Reshaping an antibody Fv against a Methylobacterium DUF6616 protein

The starting design was an antibody Fv that sat across a mostly helical face of a DUF6616 family protein from an unclassified Methylobacterium (the sequence may be just one domain). Every structure and outcome here was computed, and none was measured. Residues are numbered sequentially along each chain, not by an antibody scheme.

Target sequence: MSHYLIELYTAKPAWLALSQDEREHFLSAIDSAMPLLSKAGVEPMTFGRVDPSQRHPASHSFYAVWRCRDEAALEALVSGIAQSGWHDHFDTINACGEGVGLIDHLSQLGDLA

Starting design: VH: EVQLQQSGAELVKPGASVKLSCTASGFTYKSFFIHWVKQRPEKGLEWIGRISLSSGDTKYDPKFQDKATITADTSSNTAYLQLSSLTSEDTAVYYCAGEDLSRDFYWGQGTTLTVSS VL: DIQMTQSPASLSASVGETVTITCRASGNIIGNLAWYQQKQGKSPQLLVYNADDLEDGVPSRFSGSGSGTQYSLKINSLQPEDFGSYYCQHLGVYRLTFGGGTKLEIK

Here is the predicted structure of the unmutated complex.
Amino acid sequence: MSHYLIELYTAKPAWLALSQDEREHFLSAIDSAMPLLSKAGVEPMTFGRVDPSQRHPASHSFYAVWRCRDEAALEALVSGIAQSGWHDHFDTINACGEGVGLIDHLSQLGDLA
Amino acid sequence: EVQLQQSGAELVKPGASVKLSCTASGFTYKSFFIHWVKQRPEKGLEWIGRISLSSGDTKYDPKFQDKATITADTSSNTAYLQLSSLTSEDTAVYYCAGEDLSRDFYWGQGTTLTVSS
Amino acid sequence: DIQMTQSPASLSASVGETVTITCRASGNIIGNLAWYQQKQGKSPQLLVYNADDLEDGVPSRFSGSGSGTQYSLKINSLQPEDFGSYYCQHLGVYRLTFGGGTKLEIK
């Protein structure tokens, strides 16, 4: 069963204080990790800016959606992000877990105690 | 083609300081980073730190923060490693390694430092 | 910080044999690992990057493998020119982390 990571994040002052080439060094490390993540079963699905004009908007600036082949791939992604120093530069919250279809999800909601 | 040329061997006394150099050539004018690596036979390869040749921004291994100072001269594309308060533990070969934004690495030939009374 | 544990520290083998050198990372490095060969008095030379990608010009008797925290370099049909030291290296965002090295001696 596929697992998913949804991230919401905003740049911290520490990111904004970096010189351009320091940012480029960090971002080049992320870019060069993509083939490695793919081999581990991680698929980048989509990335974007949060639209603050929608109802119930997140306060964060950006979002990312990742699909992972299994729980091991999800763990590799989450730990890889943490090891990269991402959280020193971006204030991030995660939602992650196993994906299900809509009918099964409605049952999950109905069965809440 | 990218080439890194290091300064010649040094023989110095304990307590002195030394400044080693590494000149990079043949790279495109983009961000380029110089790493310094220490090698003693019994300790293997140890990362000291790295510097951007364009901005002069540095990162250090905490183990070397009080021993090593990395600087750069952007006009000559040269990085320097200064080692202070030399002891016999500083006797080693010191390598520079250049990193481009594709994360390809280019190694210098190494500089032998001998600290002897 | 990621730490690399390399084994064995030394290894003797005959020409024509197959040898395997291993590295263990203290955390999941997702294949972000290189293998280097170093001859006496020379700078390190890249053999394998991204765990299993062979550098151009490196003989096909060298191969890398592994995932997660466990990685290996295999040398098939050992040749006299293969003696020397071997190092694994994790490429962090800013830093390089090396294994302790393996001396390969040819009988």

The heavy chain covered target D21, E22, E24 and H25, with heavy-chain R50 forming a salt bridge to E22 and a hydrogen bond to H25. The light chain lay over target F26, L36 and L37 and reached K39, Q83 and S84. Each design below was made from the best one so far, the parent, and compared with it.

Heavy-chain D57Y + light-chain V93T was expected to be a stronger binder than the start. Heavy-chain D57 had hydrogen-bonded to target S19, but it also held a negative charge next to target E22. Tyrosine gave up that bond and rested against E22 without the repulsion. In CDR-L3, threonine kept the valine's packing on target F26 and A29, and its similar shape came with a hydroxyl that could bond to the backbone of target S84. Light-chain I2 also met target Q83. Either swap could have helped, and both were carried forward.

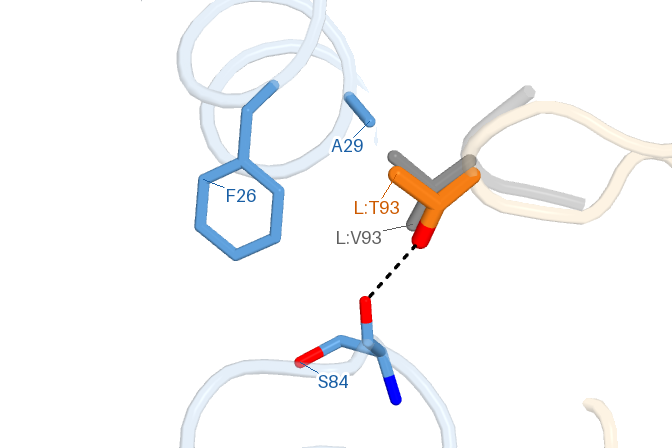
Light-chain V93T beside target F26, A29 and S84, with the old side chain in gray, the new one in orange and target residues in blue. Dashes in these pictures mark polar contacts in a single prediction; the text counts only contacts that most of the models share.

With heavy-chain F33Q + light-chain G31S, a weaker binder was expected. Glutamine still lay against target H25, as the phenylalanine had, but heavy-chain R50 and E99 lost contacts with that histidine. The aromatic ring may have helped organize this cluster. Light-chain 31 only grazed target L36 either way, and new contacts with target S28 and H89 did not save the design.

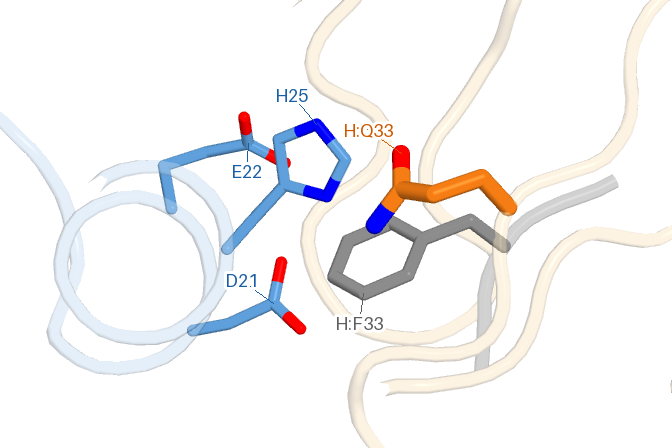
Heavy-chain F33Q near target D21, E22 and H25.

Heavy-chain S31Y, on its own, was expected to be a stronger binder. The CDR-H1 serine had hydrogen-bonded to target E24, whereas the tyrosine spread across target Q20, D21 and E24. Heavy-chain S55 also gained a backbone hydrogen bond to D21. Even charged residues have carbon stretches that a ring can cover, and that coverage was probably worth more than one exposed hydrogen bond. This design became the parent.

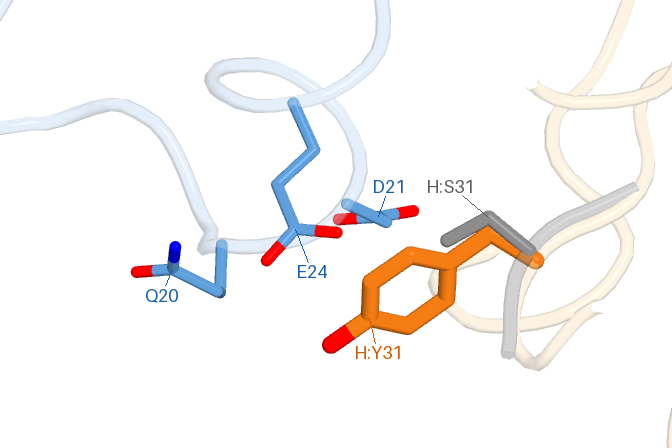
Heavy-chain S31Y with target Q20, D21 and E24.

Heavy-chain Y31W + R50K was expected to be a far weaker binder. Tryptophan found no lasting contact where tyrosine had covered target Q20, D21 and E24. Lysine kept the positive charge, yet lost the salt bridge to target E22 and only brushed H25, perhaps because it lacks arginine's reach and flat, branched tip. Heavy-chain S52 and S55 also lost hydrogen bonds to target D21, though S54 gained one. Both swaps looked conservative, but neither reproduced the old contacts.

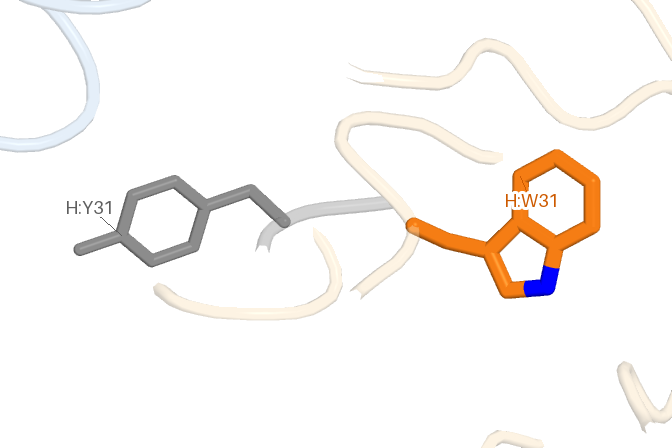
Heavy-chain Y31W, with the old binder laid onto the new pose and no target residue close enough to draw.

For heavy-chain Y57L + light-chain I30E, the expectation was a much weaker binder. The complex could not be modelled reliably, so only the old contacts offered clues. Heavy-chain Y57 had rested on target E22, and light-chain I30 on target L36 and L37. A carboxylate among those leucines would plausibly be costly to bury, though losing the tyrosine may have mattered too.

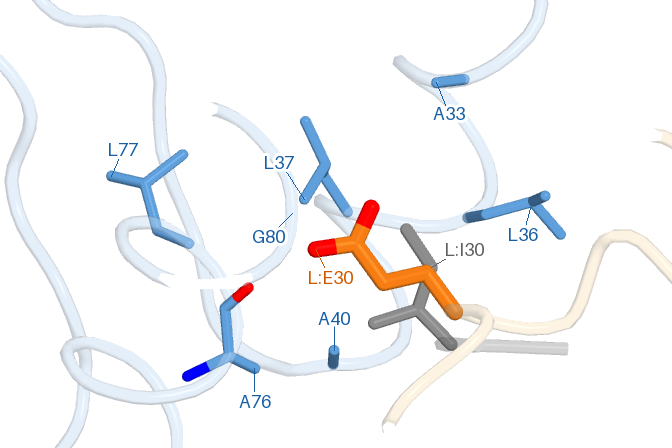
Light-chain I30E, laid onto the parent's pose, near target A33, L36, L37 and A76.

Heavy-chain Y31A + light-chain Y94L was expected to be a far weaker binder, and its placement on the target was uncertain. Alanine is too short to span target Q20, D21 and E24 as the heavy-chain tyrosine had. In CDR-L3, leucine replaced a ring that had leaned on target H25. With both tyrosines gone at once, their shares of the loss could not be separated.

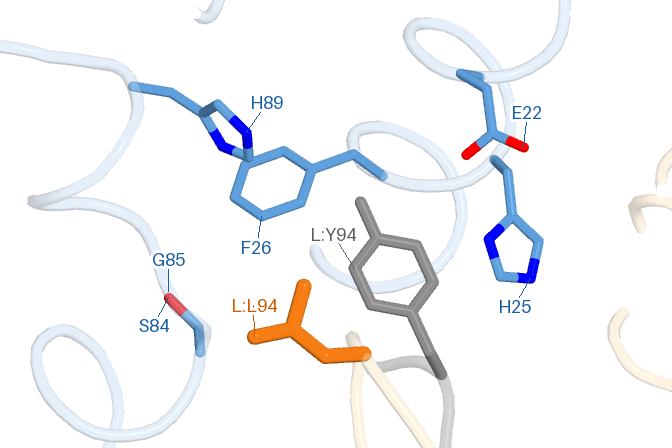
Light-chain Y94L near target E22, H25, F26 and H89.

Heavy-chain F33M + R50N gave what was expected to be a much weaker binder. Methionine stayed against target H25, but the short, neutral asparagine kept none of the arginine's contacts with target E22 and H25. Heavy-chain E99 lost its hydrogen bond to H25 as well, although Y57 picked one up, and heavy-chain Y31 slipped off target Q20. Losing the arginine seemed the likelier cause, but methionine was not tested alone.

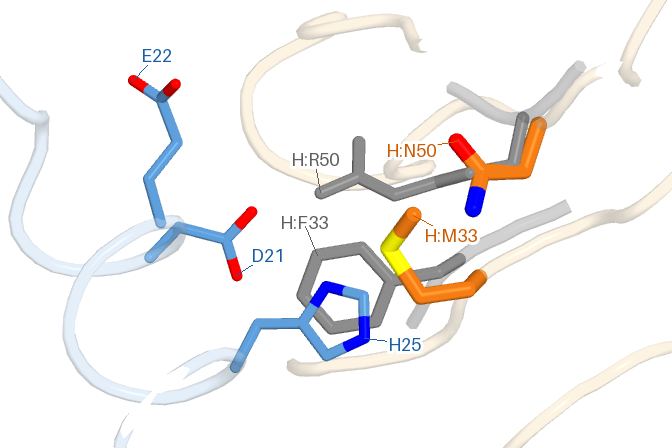
Heavy-chain F33M + R50N with target D21, E22 and H25.

Light-chain N28R + T93S was expected to be a weaker binder. Arginine lay along target A76 and S79, where the asparagine had only skimmed A76 and Q83. Serine preserved the threonine's packing on target F26 and its bond to the S84 backbone. Nearby, light-chain I30 gained target A33 while light-chain N32 left target L36. These contacts did not clearly explain the decline.

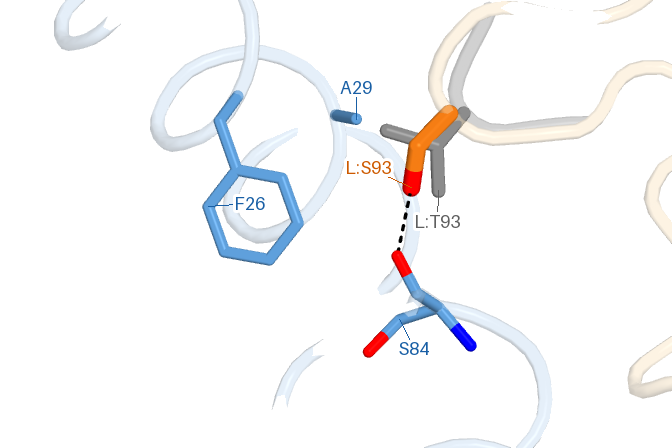
Light-chain T93S beside target F26, A29 and S84.

The pair heavy-chain R50H + S54G was expected to yield a weaker binder. Histidine still packed against target H25, but made neither the hydrogen bond to it nor the salt bridge to target E22, as suits a shorter and usually uncharged side chain. Glycine also gave up most of the serine's contact with target D21, so both CDR-H2 swaps thinned the interface.

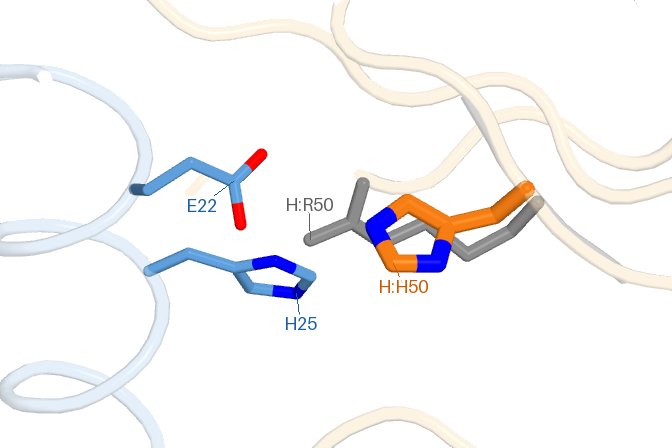
Heavy-chain R50H next to target E22 and H25.

Light-chain G31T + Y94H was expected to be a far weaker binder. No trustworthy arrangement of the complex emerged. In the parent, light-chain G31 had been at the fringe of target L36 and light-chain Y94 had rested on target H25. A branched residue might have strained CDR-L1, or the smaller, more polar ring might have filled the tyrosine's place poorly, but both ideas remained guesses.

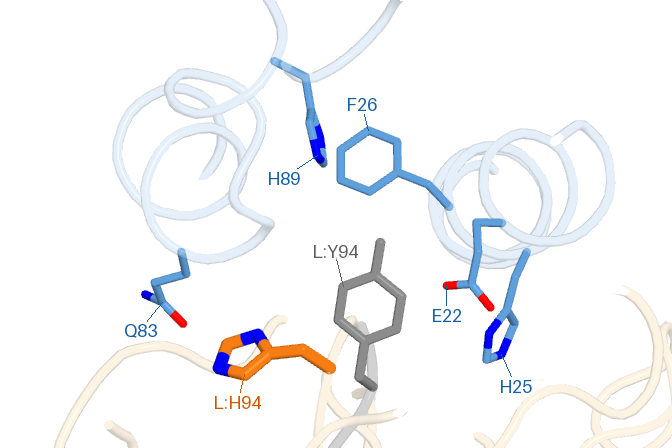
Light-chain Y94H, laid onto the parent's pose, near target E22, H25, F26 and H89.

With heavy-chain S55D + light-chain N32L, a much weaker binder was expected. The serine had made side-chain and backbone hydrogen bonds to target D21. Aspartate traded those for a bond to target S19 and brought its charge close to both D21 and E22. Other heavy-chain contacts with target Q20, D21 and E24 fell away too. The light-chain leucine stayed on target L36, like the asparagine before it, so repulsion at the acidic patch was the more natural explanation.

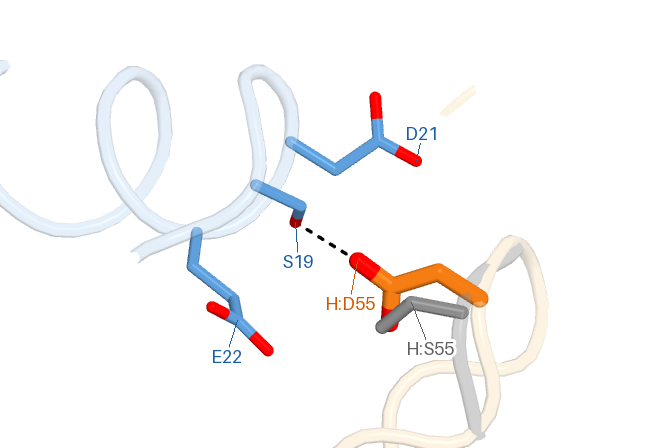
Heavy-chain S55D among target S19, D21 and E22.

Light-chain N50L + Y94R was expected to be a far weaker binder. In CDR-L2, leucine kept the asparagine's contact with target L36. The arginine formed a salt bridge to target D88, but no longer covered target H25 as the tyrosine had. The new ion pair was not enough to rescue the design. All three replacements of light-chain Y94 had fared badly, which suggested that the tyrosine mattered, although each came with a second swap.

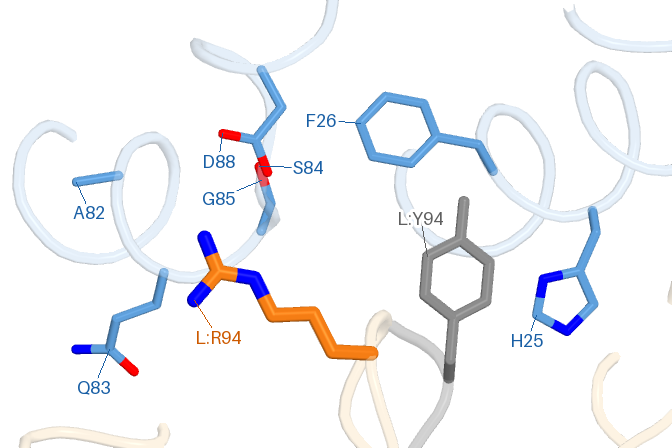
Light-chain Y94R with target H25, F26 and D88.

Heavy-chain R50H + light-chain G31W was expected to be a weaker binder. Tryptophan reached target K39 and A40, well beyond the glycine's glancing touch on L36, and light-chain Y94 gained target F26. The histidine again kept only its packing on target H25. Every replacement of heavy-chain R50 had lost both the salt bridge to target E22 and the hydrogen bond to H25, a shared loss that probably contributed to all four setbacks.

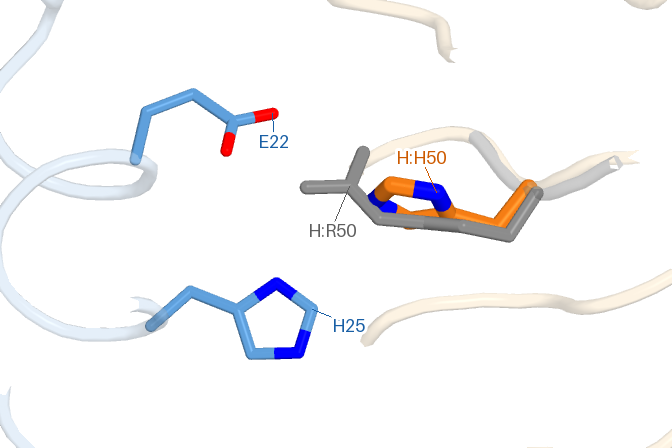
Heavy-chain R50H with target E22 and H25.

Light-chain N32L + D53E was expected to be a stronger binder. Leucine took over the asparagine's contact with target L36, pairing one nonpolar side chain with another, while light-chain I30 let go of L36. Light-chain D53 had by now lost its starting salt bridge to target K39, and the longer glutamate only just reached that lysine. Better hydrophobic matching was a plausible reason, though neither swap was isolated. The result also pointed to heavy-chain S55D as the trouble in the earlier design with light-chain N32L. Both new swaps were kept in the parent.

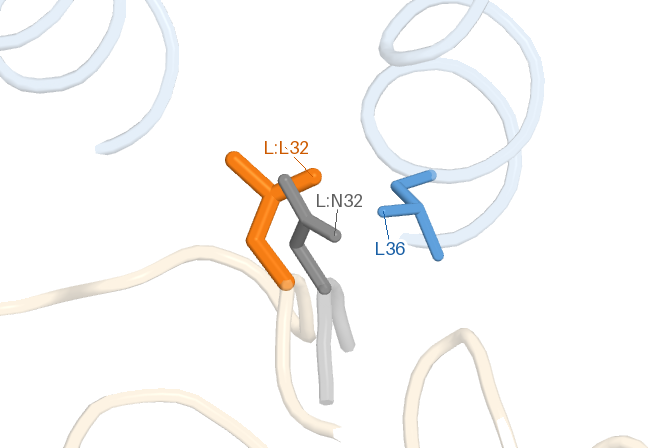
Light-chain N32L against target L36.

For light-chain G27R + I30V, the expectation was a weaker binder. Arginine, like the glycine, hardly engaged target Q83. The isoleucine had bridged target L37 and A76, while the shorter valine touched L36 and L37 and missed A76. Heavy-chain Y57 also lost target L18, and heavy-chain L101 its backbone bond to target S28. A poorer fill of the hydrophobic patch may have shifted the whole Fv a little.

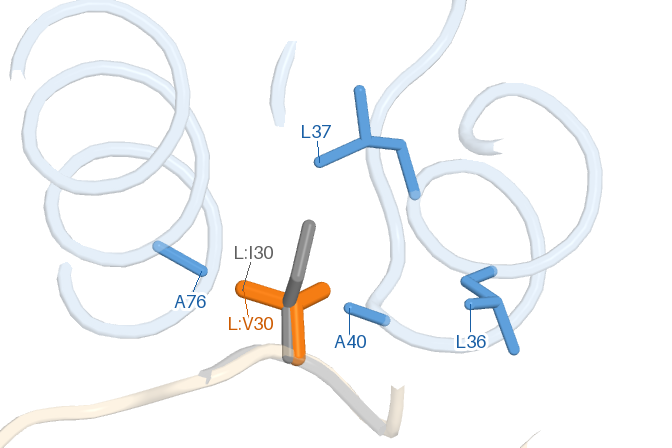
Light-chain I30V near target L36, L37 and A76.

The best design overall therefore carried heavy-chain S31Y + D57Y and light-chain N32L + D53E + V93T. It was expected to be a far stronger binder than the start, and its interface was modelled with confidence.

Final design: VH: EVQLQQSGAELVKPGASVKLSCTASGFTYKYFFIHWVKQRPEKGLEWIGRISLSSGYTKYDPKFQDKATITADTSSNTAYLQLSSLTSEDTAVYYCAGEDLSRDFYWGQGTTLTVSS VL: DIQMTQSPASLSASVGETVTITCRASGNIIGLLAWYQQKQGKSPQLLVYNADELEDGVPSRFSGSGSGTQYSLKINSLQPEDFGSYYCQHLGTYRLTFGGGTKLEIK

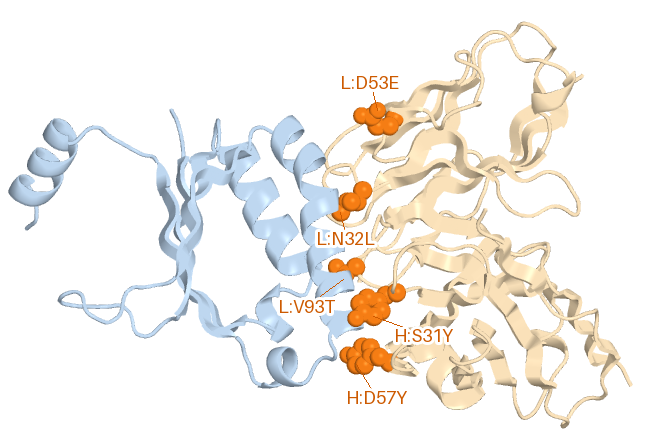
The whole final complex, with the target in pale blue, the binder in pale orange and the side chains that differ from the start as orange spheres.

Around the target's acidic D21, E22 and E24, the predictions favored tyrosines at heavy-chain 31 and 57, small hydroxyl side chains at heavy-chain 52, 54 and 55, and arginine at heavy-chain 50 to link E22 with H25. Heavy-chain K30 also paired with target E24 in the final model. Target H25 was best served by keeping the rings of heavy-chain F33 and light-chain Y94, along with the hydrogen bond from heavy-chain E99.

On the other side, the predictions favored isoleucine at light-chain 30 and leucine at light-chain 32 over target L36, L37 and A76, with light-chain D52 facing target K39. Threonine at light-chain 93 suited a spot offering both target F26 and the S84 backbone. They argued against acids near target D21 and E22, charge in the leucine patch, and trading established ring or arginine contacts for new ones at the rim. Only heavy-chain S31Y was tested alone, so the other preferences are less certain.